Mutating a minibinder against a Limnohabitans monooxygenase

The target was the antibiotic biosynthesis monooxygenase from an unclassified Limnohabitans.

Target sequence: MTQQAHLRPAIPVFVVLAEFVVKEGMLEVFLAHAFDDAQSSLAKEPGCLQFDVLRSSDHPNGVLFYEVYQSRQAFEEHLKTPHVDKFRAILSEHVQVERPVRTLQRLSPVPT

Starting binder: SLEAQYEAMREVLQSLFRRLFELLRRKQAAEARGASDEEREEIESQIEQVMSAIQNMMYLMRQVKRRMLAQ

Modelled complex:
Amino acid sequence: MTQQAHLRPAIPVFVVLAEFVVKEGMLEVFLAHAFDDAQSSLAKEPGCLQFDVLRSSDHPNGVLFYEVYQSRQAFEEHLKTPHVDKFRAILSEHVQVERPVRTLQRLSPVPT
Amino acid sequence: SLEAQYEAMREVLQSLFRRLFELLRRKQAAEARGASDEEREEIESQIEQVMSAIQNMMYLMRQVKRRMLAQ
């Protein structure tokens, strides 16, 4: 243990990228559902640390979720929640393409 | 407390989402009945304002949650 500063081991965080191409004319409603899912995850899941909804600058109907969890298990628990079930229920009506989810390990430290 | 602050912000956010989905229903209804461009633009402006408020609140709540987790 160091002196006055409390050294902490790097907390491994589990990053998820979910990418969608939204159907023409459906972006506004899709984003409303996406924000609702993001807020529910942040509020109801202790293991959800961050959930950003991003629009692609290259593809007008491209949307990316940047999600951060404490662990893979926390992400697996996220997938079983009622709010994720609710979000998945709207995908066929609003989404043209859903890309396979990408999972990543964050190597850069989280800013304080 | 930070927990009390976070829960109060969550209640506000829930109200914003309720308003957002109501506005989306009003937009759909206005389109179905052939409402004027002016009415449609006003509904769209309100949707944009509520979405911006949601995004700002979610940002602030993330800062509070980070402080809660650092305790």
């Amino acid at each position: 243990m160091t002196q006055q500063a409390h050294l902490r081991p790097a907390i491994p965080v589990f990053v998820v990228l979910a990418e969608f191409v939204v159907k023409e004319g459906m972006l506004e409603v899709f984003l409303a559902h996406a924000f609702d899912d993001a807020q529910s995850s942040l509020a109801k899941e202790p293991g959800c640390l961050q959930f950003d909804v991003l629009r692609s600058s290259d593809h007008p109907n491209g949307v990316l979720f940047y999600e951060v969890y404490q662990s893979r298990q926390a992400f697996e628990e996220h997938l079983k929640t009622p709010h994720v079930d609710k979000f998945r229920a709207i995908l066929s009506e609003h989404v043209q393409v859903e890309r396979p989810v990408r999972t990543l390990q964050r190597l850069s430290p989280v800013p304080t | 407390s930070l927990e009390a602050q976070y829960e109060a912000m969550r209640e506000v956010l829930q109200s914003l989402f309720r308003r957002l989905f109501e506005l989306l229903r009003r937009k759909q209804a206005a389109e179905a009945r052939g409402a004027s461009d002016e009415e449609r633009e006003e509904i769209e402006s309100q949707i944009e304002q509520v979405m911006s408020a949601i995004q700002n609140m979610m940002y602030l709540m993330r800062q509070v949650k980070r402080r809660m987790l650092a305790q």

All structures and binding effects described here were computed, and none was measured.

The first trial made Leu20Tyr in the binder's first helix, where the leucine rested against target Ala32. With this mutation, the modelled complex seemed far more loosely bound than the starting design, which remained the baseline. No reliable binding mode emerged, perhaps because a tyrosine ring needed more room than the target helix allowed.

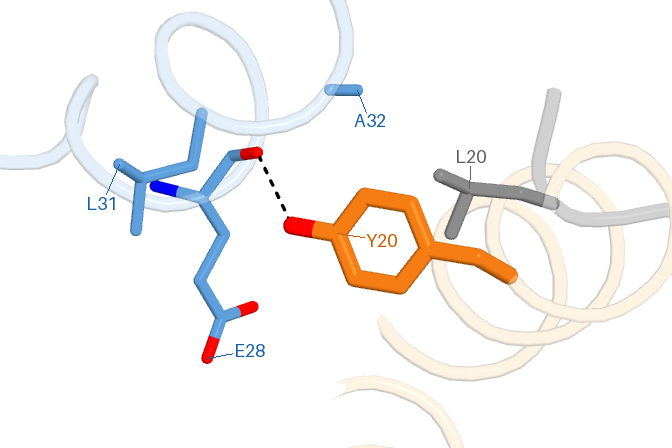
Leu20Tyr beside target Glu28, Leu31 and Ala32, with the old side chain gray, the new one orange and target residues blue. These views use one predicted model apiece and draw its polar contacts as dashes; the text goes by what most predictions agree on, which may be fewer bonds.

Phe21Val changed the neighbouring binder residue, whose ring covered target Ala32 and His33. Against the baseline, predicted binding was much weaker. The binder's placement became uncertain; a short, branched valine probably could not cover the same surface.

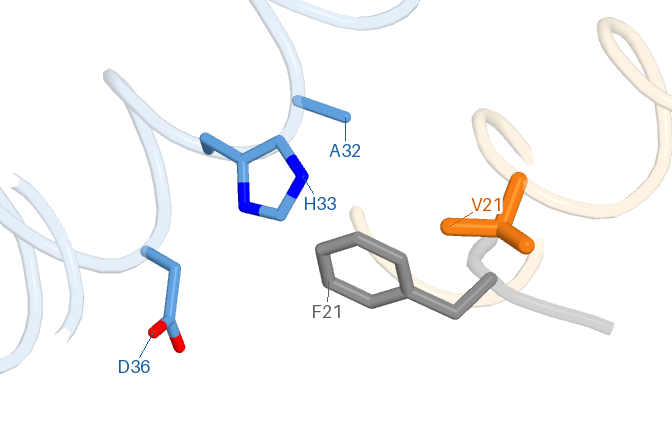
Phe21Val with target Ala32, His33 and Asp36.

Leu20Arg+Arg66Met replaced the leucine on target Ala32 and a second-helix arginine with no consistent partner. For this variant, expected binding fell far below the baseline's, with no dependable pose. Burying a charge at position 20 was the likelier problem, though the mutations were not separated.

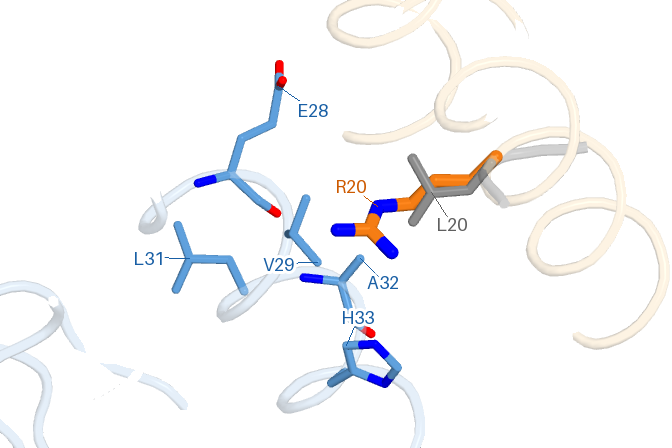
Leu20Arg, laid onto the earlier design's pose, with target Glu28, Val29, Leu31, Ala32 and His33.

Met58Ile altered a second-helix methionine lying against target Phe35 and Gln39. With it applied, predicted binding was sharply reduced. The complex could not be modelled with confidence, suggesting that hydrophobicity alone was insufficient and that methionine's flexible, unbranched shape mattered.

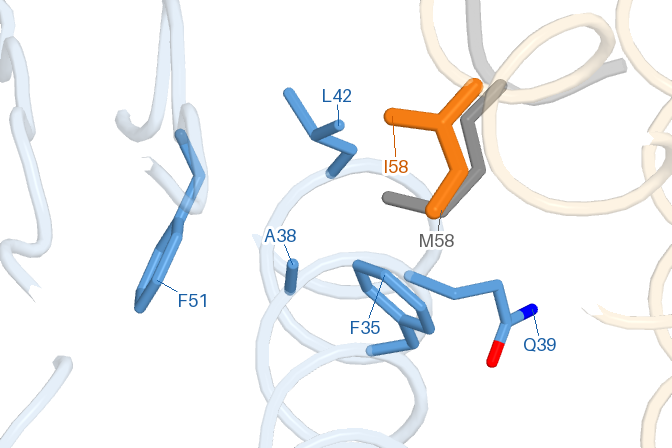
Met58Ile with target Phe35, Ala38, Gln39 and Leu42.

Met51Phe, also in the second helix, replaced a side chain touching target Leu31 and Phe35. This was a predicted upgrade to binding, and it became the baseline. The ring kept both contacts and reached target Ala32, plausibly filling that hydrophobic patch more completely.

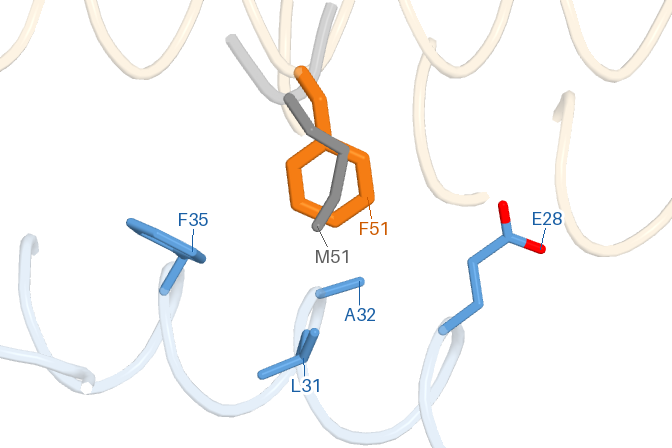
Met51Phe with target Glu28, Leu31, Ala32 and Phe35.

Leu24Arg+Met58Trp changed a first-helix leucine on target Glu28 and Val29, along with the methionine on target Phe35 and Gln39. Computed affinity stood far below that of the new baseline. There was no trustworthy pose to inspect, and either the added charge or the bulky indole could have disrupted packing.

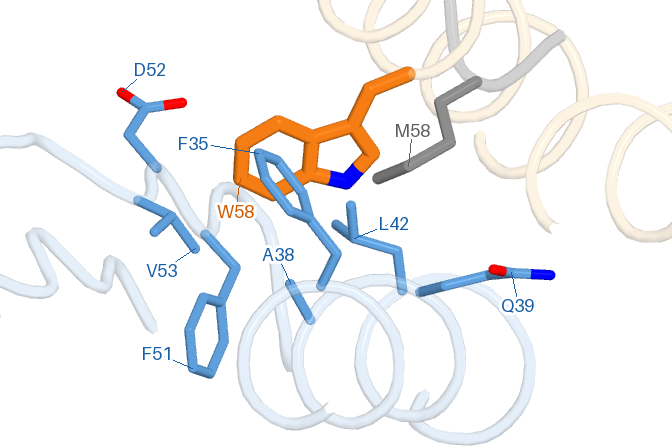
Met58Trp with target residues including Phe35, Ala38, Gln39 and Leu42.

Leu20Tyr+Phe21Tyr changed both binder residues over target Ala32, the phenylalanine also meeting target His33 and Asp36. With this pair, the modelled complex seemed much more loosely bound, and its geometry was uncertain. Leu20Tyr had been damaging alone, so the trial said little about Phe21Tyr.

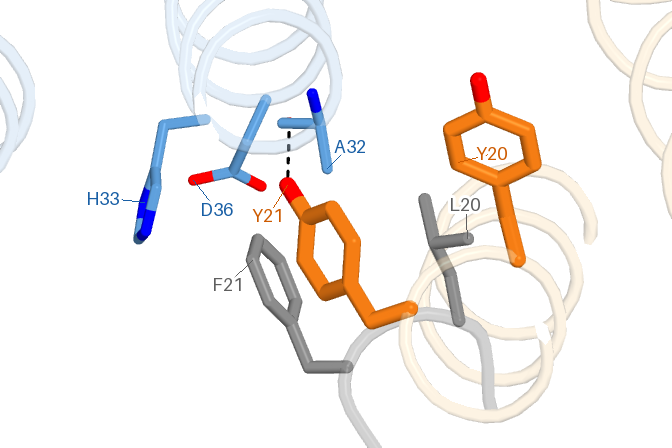
Leu20Tyr+Phe21Tyr with target Ala32, His33 and Asp36.

Tyr6Leu, near the start of the first helix, replaced a ring resting on target Ala43. Predicted binding was roughly equivalent to the baseline's, and the mutation was not kept. The leucine only grazed target Leu42 and Ala43, while binder Met61 gained contact with Ala43 and binder Lys65 hydrogen-bonded to the target backbone at Glu45 and Cys48. Those gains may have offset looser local packing.

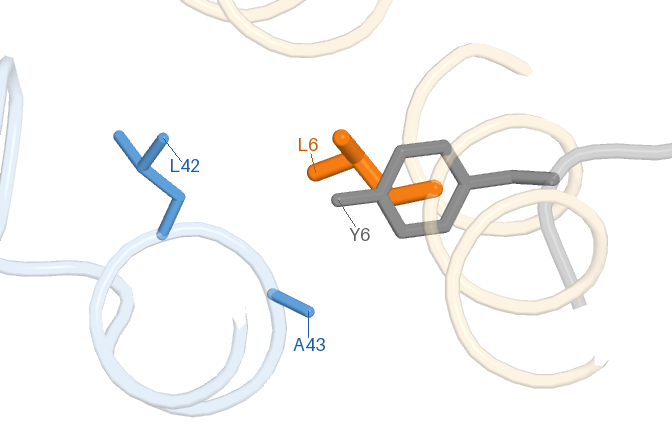
Tyr6Leu with target Leu42 and Ala43.

Phe21Asp+Gln55Phe replaced the ring on target Ala32, His33 and Asp36 and a second-helix glutamine against target Phe35. This variant was expected to bind far more weakly than the baseline, and it found no convincing pose. Losing the ring and placing a carboxylate near Asp36 offered one explanation, but Gln55Phe could also have contributed.

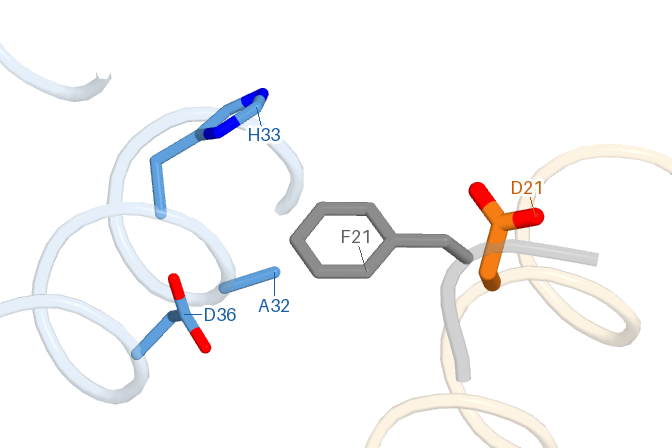
Phe21Asp with target Ala32, His33 and Asp36.

Phe51Tyr added a hydroxyl to the binder ring contacting target Leu31, Ala32 and Phe35. With that addition, predicted binding was greatly reduced. Of those contacts, only Phe35 survived. The hydroxyl probably fitted poorly in a nonpolar patch, where shedding its water would bring little return.

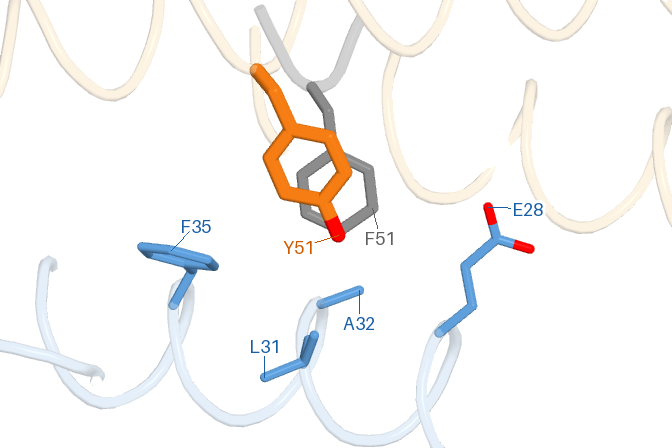
Phe51Tyr with target Glu28, Leu31, Ala32 and Phe35.

Leu24Val shortened the binder side chain lying on target Glu28 and Val29. It amounted to a large downgrade in computed binding. The binder could not be placed reliably; valine's shorter reach, or its lower preference for helices, may have been responsible.

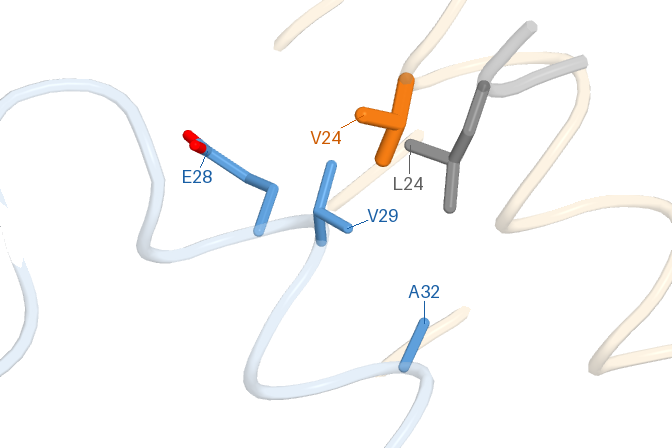
Leu24Val with target Glu28, Val29 and Ala32.

Gln55Tyr exchanged the binder glutamine beside target Phe35 for an aromatic residue. Predicted affinity stood below the baseline's. The tyrosine made no lasting contact, and binder Phe51 lost touch with target Leu31, suggesting that the larger side chain disturbed nearby packing without supplying any of its own.

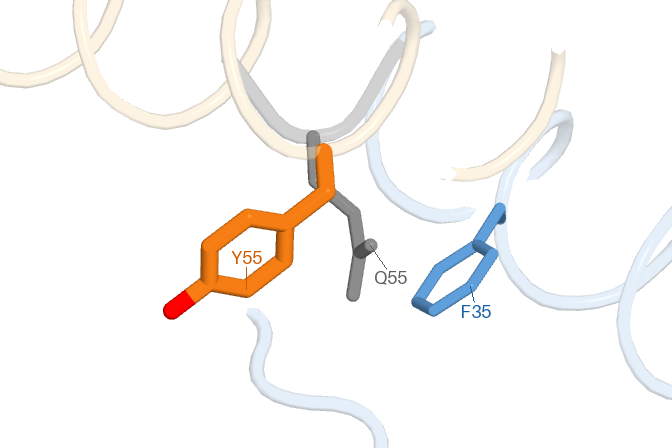
Gln55Tyr with target Phe35.

Leu13Met+Phe17Leu changed successive turns of the first helix, where the leucine touched target Gln39 and the phenylalanine touched target Phe35, Asp36 and Gln39. With both mutations, the modelled complex seemed far more tightly bound, and they joined Met51Phe in the baseline. The new residues kept the same partners, but contacts shifted on the second helix. Binder Phe51 traded target Ala32 for Glu28, binder Ile54 met target Phe35, and binder Arg62 met target Gln50. A smaller residue at position 17 may have let the helices settle more snugly onto the target, although neither mutation could be credited alone.

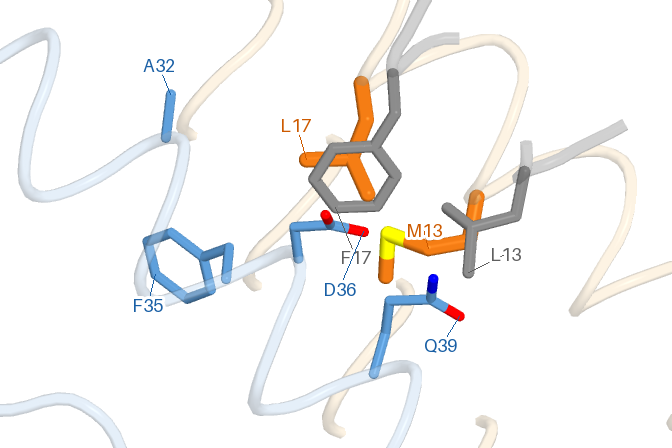
Leu13Met+Phe17Leu with target Ala32, Phe35, Asp36 and Gln39.

Tyr6Leu was then tried on this baseline, where the tyrosine touched target Ala43 and hydrogen-bonded to the backbone of target Leu42. Predicted binding was stronger than the baseline's, and the mutation was carried forward. The leucine rested on Ala43, while binder Arg10 gained hydrogen bonds to target Gln39 and Ser40 and leaned against that serine. Removing the ring may have helped the arginine settle, but the earlier neutral result implied that any benefit depended on the surrounding sequence.

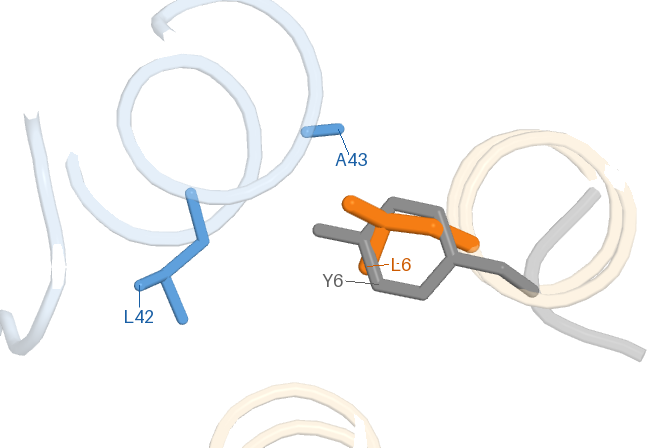
Tyr6Leu with target Leu42 and Ala43.

Met13Tyr replaced the binder methionine against target Gln39. For this variant, expected binding was much weaker than the baseline's. The tyrosine touched target Phe35 and Gln39 and hydrogen-bonded to the Phe35 backbone, but binder Arg10 lost its newly acquired interactions with Gln39 and Ser40. The ring's local gains apparently came at too high a cost to its neighbour.

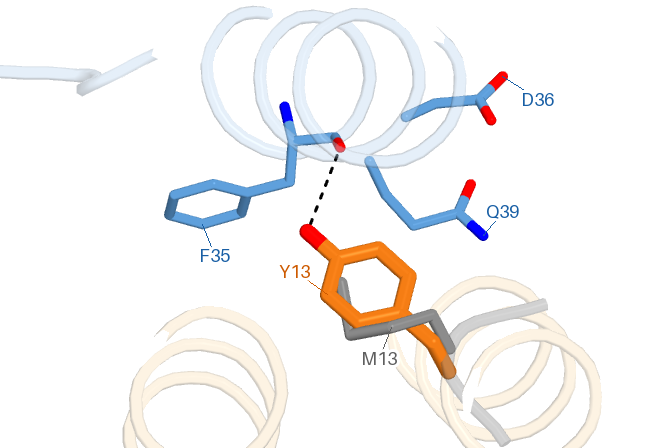
Met13Tyr with target Phe35, Asp36 and Gln39.

Lys65Tyr changed a lysine late in the second helix that touched target Leu42 and hydrogen-bonded to the target backbone at Leu42, Glu45 and Cys48. With it applied, computed binding was severely reduced. The tyrosine retained the Cys48 bond and met target Leu49, but binder Leu6, Arg10 and Leu17 lost packing against target Ala43, Lys44 and Gln39, respectively. Binder Glu44 also came close to the like-charged target Glu28. A hydroxyl presumably could not replace an ammonium group in gathering the carbonyls where the target helix gave way to a loop.

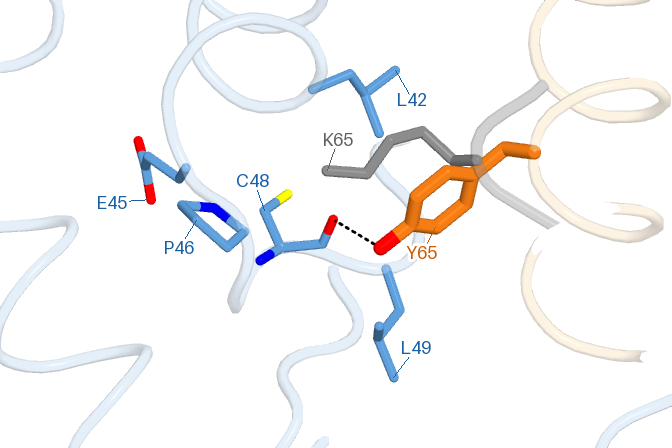
Lys65Tyr with target Leu42, Glu45, Pro46, Cys48 and Leu49.

Arg10Leu+Phe51Val changed both binder helices. The arginine had hydrogen-bonded to target Gln39 and Ser40 and lain along Ser40, Ala43 and the like-charged Lys44, while the ring had touched target Glu28, Leu31 and Phe35. Predicted affinity stood below the baseline's. Leu10 kept only the Ala43 and Lys44 contacts, Val51 had no consistent partner, and binder Glu44 again approached target Glu28. Lost hydrogen bonds and packing probably outweighed any relief of repulsion near Lys44, though each mutation's share was unresolved.

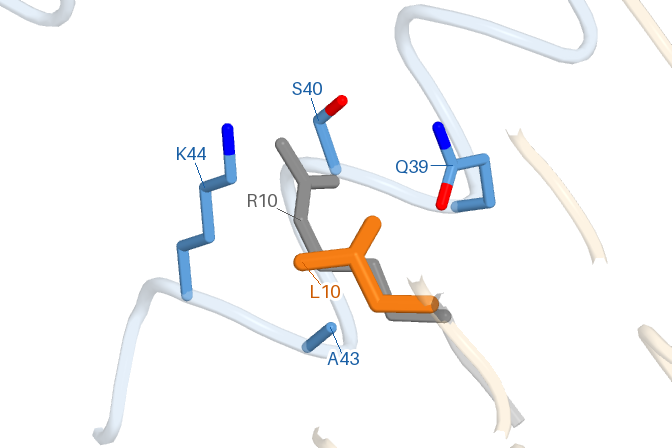
Arg10Leu with target Gln39, Ser40, Ala43 and Lys44.

The best design carried Tyr6Leu+Leu13Met+Phe17Leu+Met51Phe. It had a confidently modelled interface and was predicted to bind far better than the starting binder.

Final sequence: SLEAQLEAMREVMQSLLRRLFELLRRKQAAEARGASDEEREEIESQIEQVFSAIQNMMYLMRQVKRRMLAQ

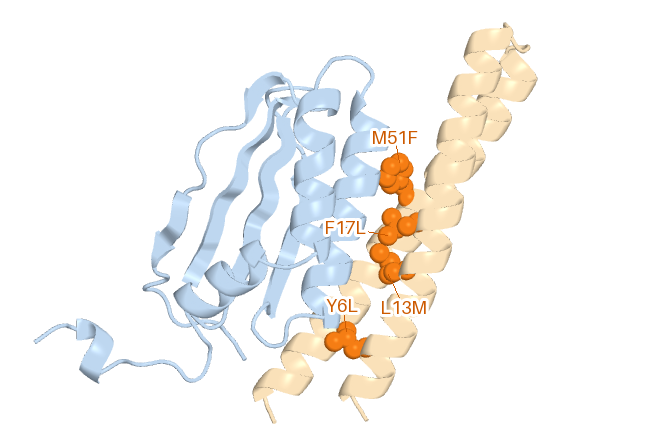
The final complex, with the target pale blue, the binder pale orange and side chains differing from the start as orange spheres.

Overall, the predictions favored a closely fitted, largely hydrophobic face against the target helix running from Glu28 to Lys44. On the binder, that meant Leu20, Phe21 and Leu24 around target Val29, Ala32 and His33, phenylalanine at position 51 against target Leu31 and Phe35, and flexible Met58 with the Met13 and Leu17 pair around target Phe35 and Gln39. Leucine at position 6 helped only once that pair was present. Long basic side chains supplied the polar contacts: binder Arg10 to target Gln39 and Ser40, and binder Lys65 to the backbone at the helix end and adjoining loop. Salt bridges from binder Lys27 and Arg62 to target Glu28 and Asp52, respectively, were also present but untested.

The predictions disfavored tyrosine at binder positions 13, 20, 51, 55 and 65, and beta-branched replacements at 21, 24 and 58. New charges in the hydrophobic face also fared badly, although they were tried only in pairs of mutations. The favored side chains were those that fitted their own site while leaving their neighbours well engaged.